Designing a minibinder against a Leptospira BrnT family toxin

The surface this minibinder covers on its target, a BrnT family toxin from Leptospira, runs from the end of a helix through a loop and across several strands, mixing hydrophobic and charged side chains. Every structure and binding outcome described here is computed, not measured.

Target sequence: MILWDEAKNNKLKRERGVSFETVEQMILDRKITDIIDTPSGNHPGQESFVIKIQDQYYYVPFKIVDRDIILITIIPTRKLRRRYEK

Starting binder, 69 residues: QLFVELLVIVEELKGAKASGDPEAEERTRAEAREVAERFGLDFEELWRVIREEGYELLRRLAREARAAQ

Backbone model:
Amino acid sequence: MILWDEAKNNKLKRERGVSFETVEQMILDRKITDIIDTPSGNHPGQESFVIKIQDQYYYVPFKIVDRDIILITIIPTRKLRRRYEK
Amino acid sequence: QLFVELLVIVEELKGAKASGDPEAEERTRAEAREVAERFGLDFEELWRVIREEGYELLRRLAREARAAQ
């Protein structure tokens, strides 16, 4: 399954206008842009989805626990746009 | 959903190889067999691609899905 912390989800909706439900649907529809190593460097071996929502790029760190995908957060990024656009 | 199942398998295989635990790798192989059976895929071909490509398989599938849109 794809799971997340609902309190975090509510904060993301309130503060950033994005939600884990949108990310889940994009994963299921295979609309993700990429899978990369999480950029922060504080999480060796962790991966992030790269997604585009309303002309804005985000990376979404995740982990696997007992065959479930756990979405951690949704972080906006402007620097990755050049990688995926001409 | 096949994409999600493959993502879990790829990450589990990465962990099994990092640990050097042959039982963990064999459990991951068994999971790949179950997924192949559930989705009507050739297991030997699927397992070969998982082992050889890892996360690149998932990136390729996502690129192909976007190109089909």

Each trial makes one substitution in the parent sequence, meaning the best design so far. A substitution is carried forward only where I say so.

The first trial is L7F. In binder helix 1, Leu7 sits against target Phe49, Phe62 and Ile69. The predictions suggest L7F renders the binder far less potent at binding than the parent sequence. No reliable bound arrangement emerges, possibly because the rigid ring cannot fit where leucine does.

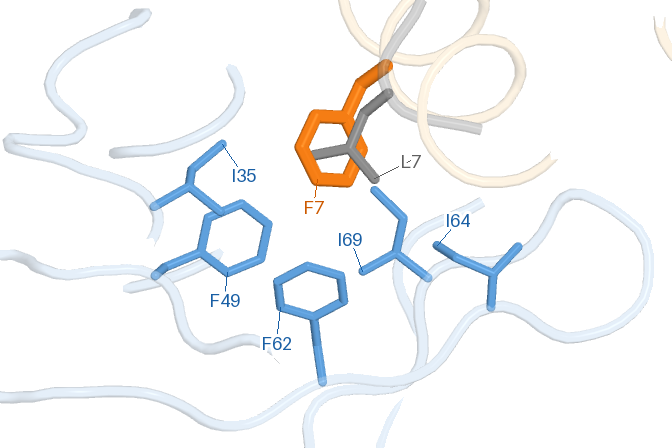
L7F with the old side chain in gray, the new one in orange, and target residues including Phe49, Phe62 and Ile69 in blue. Each close-up shows one of several predicted models, with close polar atoms joined by dashes; a bond that most other predictions lack is treated as absent in the text.

F3L changes binder Phe3, also in helix 1, which touches target Ile27, Arg30 and Ile32. Relative to the parent sequence, it is predicted to make a much poorer binder. The variant cannot be placed with confidence. Leucine is still hydrophobic, but probably covers too little of this patch.

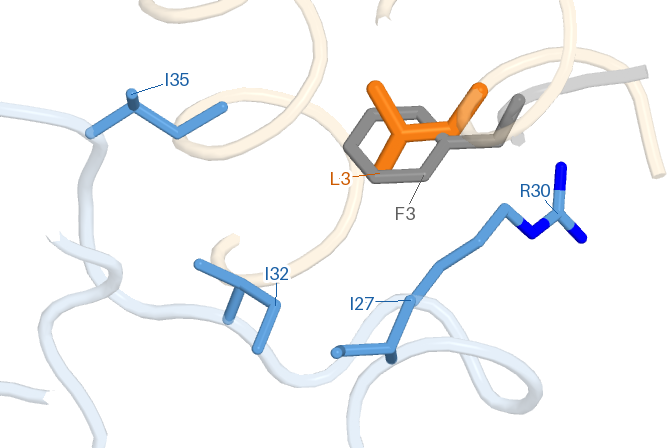
F3L with target Ile27, Arg30 and Ile32.

V8W replaces a helix 1 valine lying against target Ile64, Arg67 and Ile69. The variant is expected to associate far less readily than the parent sequence. Trp8 keeps Ile64 and Arg67 and adds a hydrogen bond to the Arg67 backbone, but loses Ile69. The new bond apparently cannot make up for valine's compact fit.

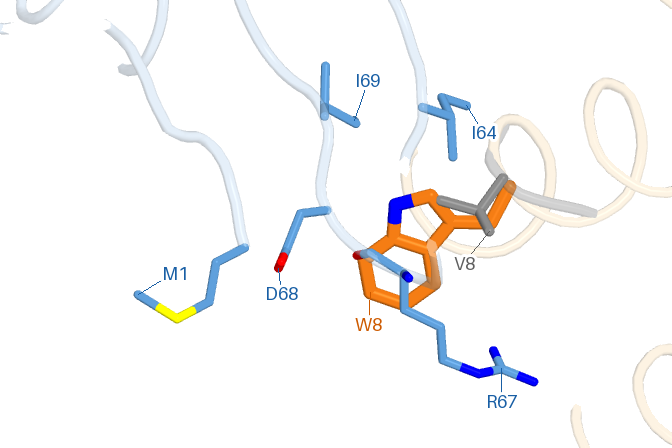
V8W with target Ile64, Arg67 and Ile69.

Q1N shortens the binder's N-terminal glutamine, which touches target Leu28 and hydrogen bonds to its backbone. The predicted effect on binding is strongly positive, and Q1N joins the parent sequence. Asn1 makes the same contacts, so they do not explain the gain, although a shorter amide may be easier to hold in place.

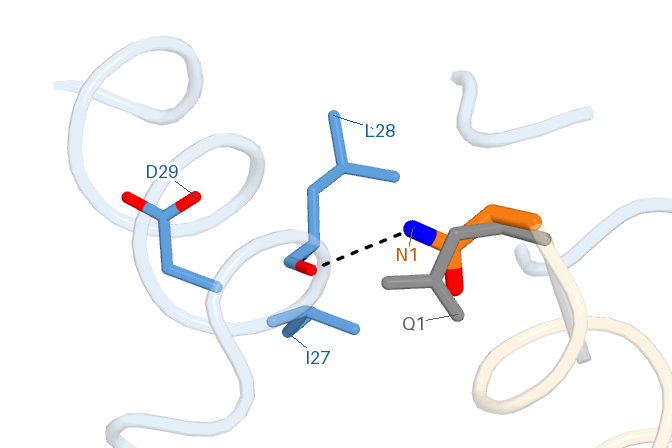
Q1N with target Ile27, Leu28 and Asp29.

In binder helix 4, L58V alters a leucine resting on target Ile35. As modelled, it renders the binder far less potent at binding than the parent sequence. Val58 still touches Ile35, leaving the cause unclear. Valine's shorter reach or lower helix propensity could be responsible.

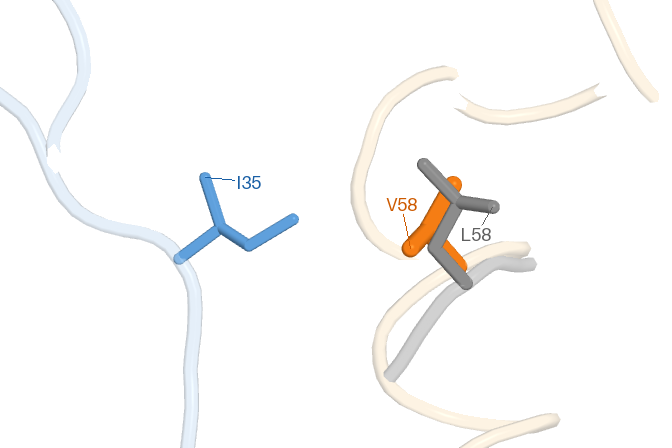
L58V with target Ile35.

Y55I replaces the helix 4 tyrosine that lies against target Ile35 and Glu47. Compared with the parent sequence, the computed result is a much poorer binder. It docks differently, with Ile55 now meeting target Ile64, Arg67 and Ile69. That shift suggests the tyrosine helps set the original orientation.

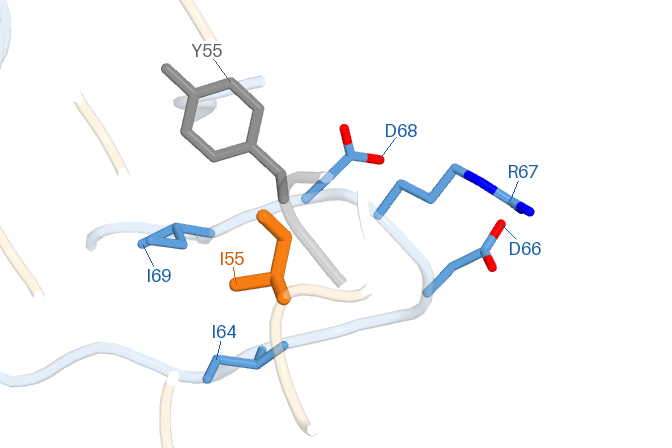
Y55I with target Ile64, Arg67 and Ile69, the old binder laid onto the new pose.

A62V enlarges binder Ala62 in helix 4, which only grazes target Arg30 and Ile32. This variant is predicted to associate much less readily than the parent sequence. Its placement on the target is uncertain. A light contact need not mean spare room, and a branched side chain may crowd this spot.

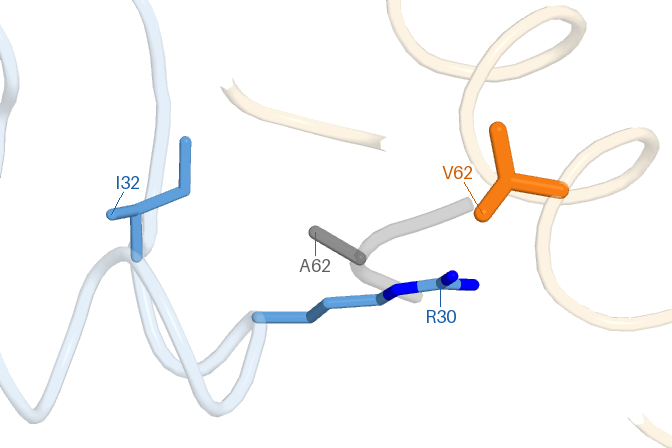
A62V laid onto the earlier design's pose, with target Arg30 and Ile32.

F3Y adds a hydroxyl to binder Phe3, the ring against target Ile27, Arg30 and Ile32. The computed effect on binding is strongly negative. Tyr3 retains Arg30 and Ile32 but loses Ile27, perhaps because the hydroxyl is hard to bury there. Together with F3L, this points to a need for a large, wholly nonpolar ring.

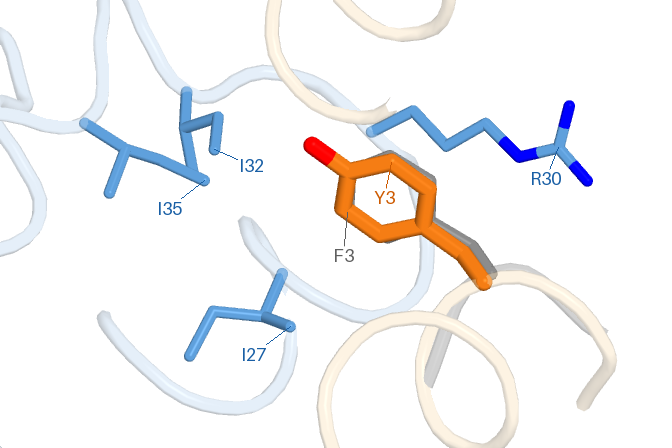
F3Y with target Ile27, Arg30 and Ile32.

K14I swaps out the helix 1 lysine that forms a salt bridge with target Glu47. It is expected to leave the binder far less potent at binding than the parent sequence. No dependable complex is found, plausibly because isoleucine offers the carboxylate no charged partner.

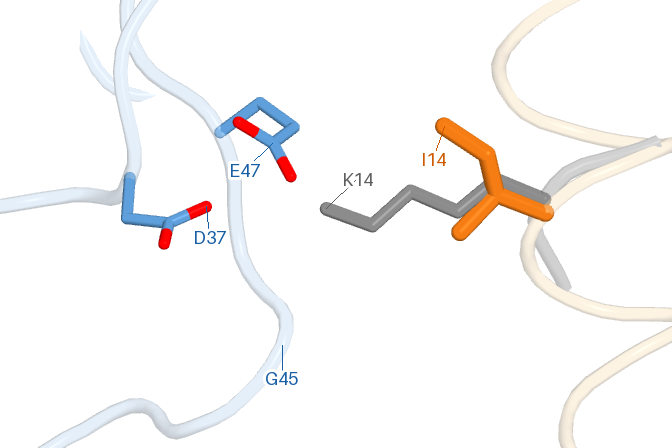
K14I laid onto the earlier design's pose, with target Asp37, Gly45 and Glu47.

A62G removes the binder methyl group that brushes target Arg30 and Ile32. Relative to the parent sequence, it makes a far poorer binder in the prediction. Gly62 retains only a faint contact with Arg30, and glycine may also loosen the helix. Given the valine result, alanine seems to balance small size with helix stability.

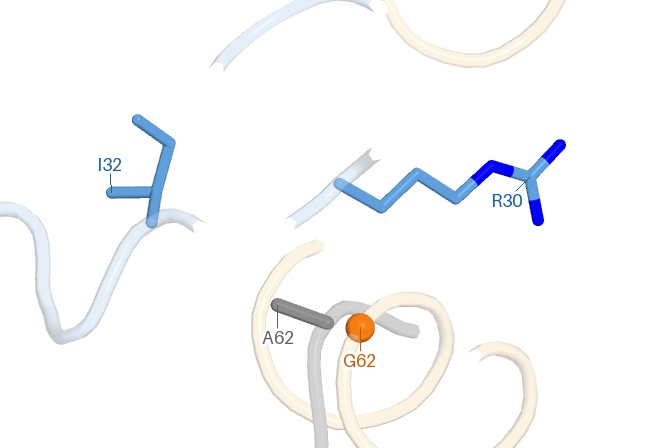
A62G with target Arg30 and Ile32.

V4F changes binder Val4, which touches target Met1 from helix 1. The modelled variant associates far less readily than the parent sequence. Phe4 keeps Met1 and also reaches target Ile2 and Ile69, so lost contacts at this position are not the explanation. The added bulk may disturb how the helix seats.

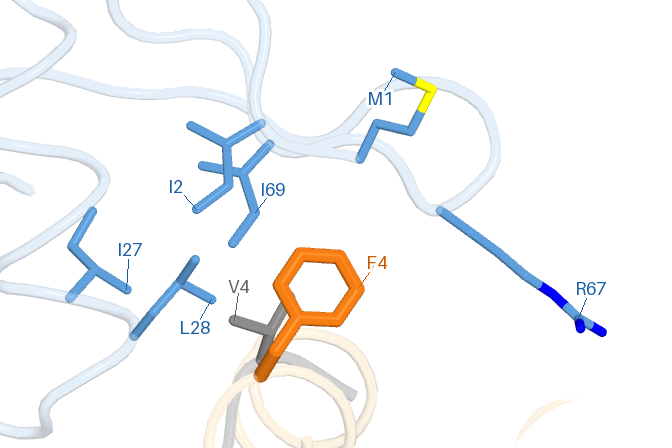
V4F with target Met1, Ile2 and Ile69.

E31F replaces a glutamate in binder helix 2 that leans on target Arg67. Their salt bridge in the starting design is absent from the current parent sequence. The predicted effect on binding is positive, and E31F is carried forward alongside Q1N. Phe31 also lies against Arg67. An aromatic face can suit arginine's flat, charged group, which may account for the gain.

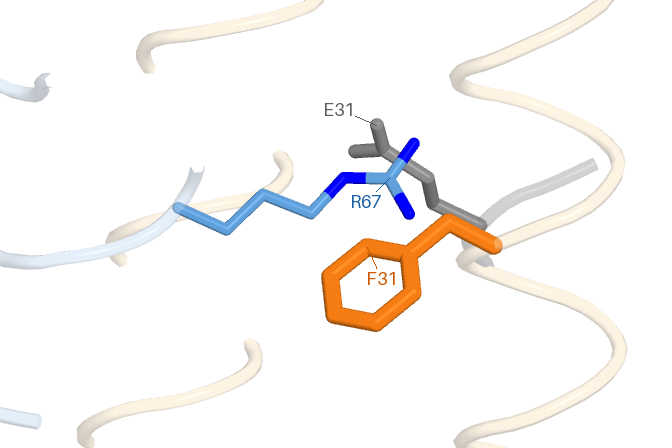
E31F with target Arg67.

R66S shortens the helix 4 arginine that hydrogen bonds to the backbone of target Ile32. It is predicted to render the binder less potent at binding than the parent sequence. Ser66 makes no consistent target contact, presumably because it cannot span the gap.

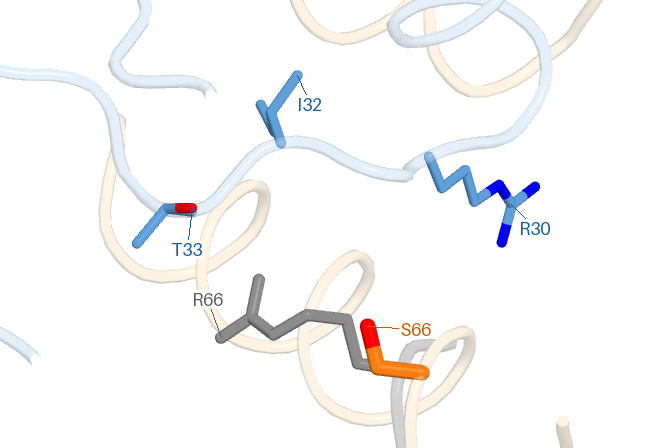
R66S with target Arg30, Ile32 and Thr33.

K14F revisits binder Lys14, which now hydrogen bonds to the backbone of target Gly45 as well as pairing with Glu47. Against the parent sequence, the expected result is a much poorer binder. Phe14 finds no lasting partner on the target. As with isoleucine, the likely problem is the missing charged tip.

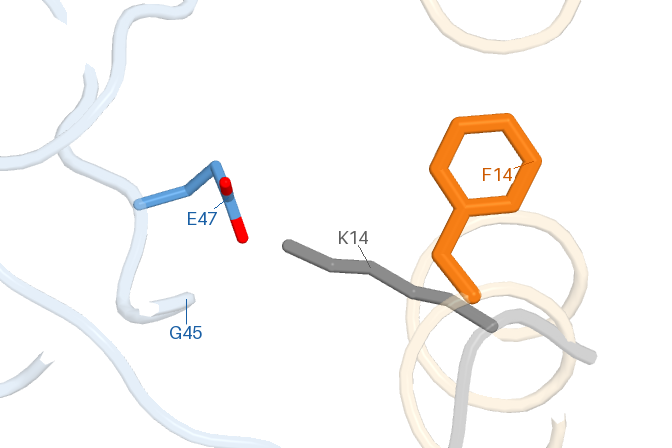
K14F with target Gly45 and Glu47.

E11D trims a helix 1 glutamate that touches target Ile64 and sits near the like charge of target Glu47. The variant is predicted to associate about as readily as the parent sequence, which stays unchanged. Asp11 keeps Ile64 and avoids the close approach to Glu47. Elsewhere, binder Ala62 settles against target Ile32, while binder Arg66 touches target Thr33 and hydrogen bonds to its backbone. These changes look helpful, and the contacts do not show why no clear gain follows.

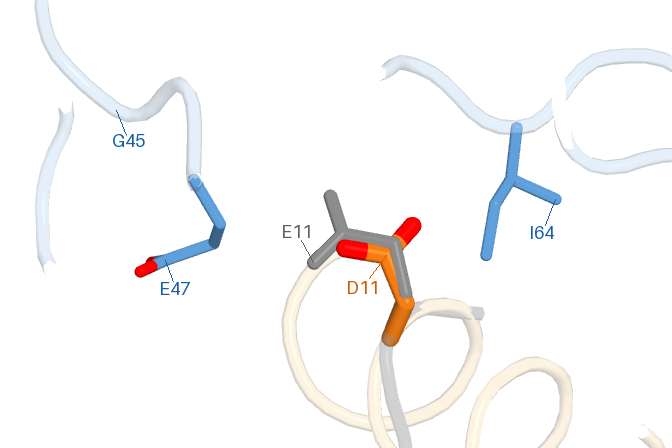
E11D with target Gly45, Glu47 and Ile64.

R59K exchanges the helix 4 arginine that forms a salt bridge with target Asp34 and hydrogen bonds to the backbone of target Ile35. The computed effect on binding is roughly neutral, so Arg59 stays. Lys59 keeps the salt bridge and trades the hydrogen bond for packing against Ile35, suggesting that either positive side chain can serve.

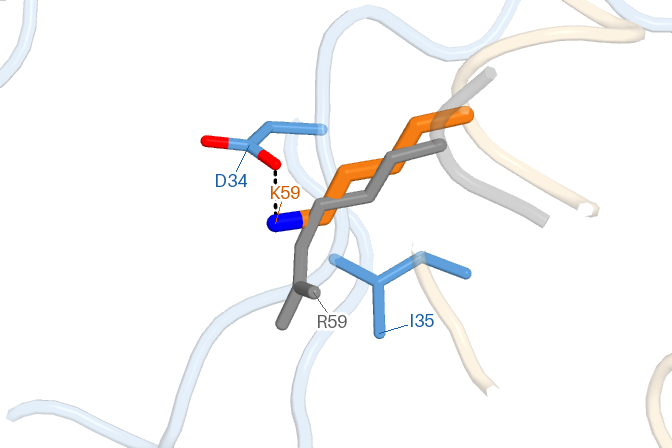
R59K with target Asp34 and Ile35.

The best design overall carries Q1N and E31F. It has a confidently modelled interface and is predicted to bind far better than the starting binder.

Final sequence: NLFVELLVIVEELKGAKASGDPEAEERTRAFAREVAERFGLDFEELWRVIREEGYELLRRLAREARAAQ

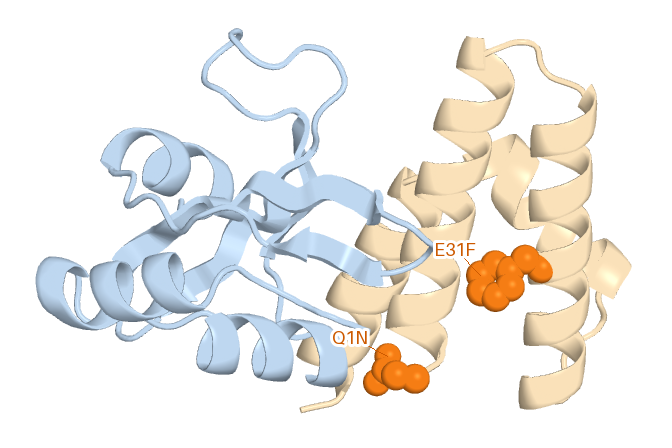
The whole final complex, with the target in pale blue, the binder in pale orange, and the Q1N and E31F side chains as orange spheres.

For this target, the predictions favor a closely fitted hydrophobic face on binder helices 1 and 4. That means the Phe3 ring against target Ile27 and Ile32, aliphatic Leu7 against target Phe49, Phe62 and Ile69, compact valines at binder positions 4 and 8, Tyr55 and Leu58 over target Ile35, and a small alanine at binder position 62.

Around that face, they favor the short amide of binder Asn1 by target Leu28, aromatic Phe31 by target Arg67, positive Lys14 by target Glu47, and the long reach of Arg66 to the backbone of target Ile32. Binder position 59 accepts arginine or lysine, and position 11 accepts either acid. They argue against adding bulk at binder positions 4, 7, 8 or 62, trimming positions 3, 55, 58, 62 or 66, adding a hydroxyl to Phe3, or making position 14 hydrophobic.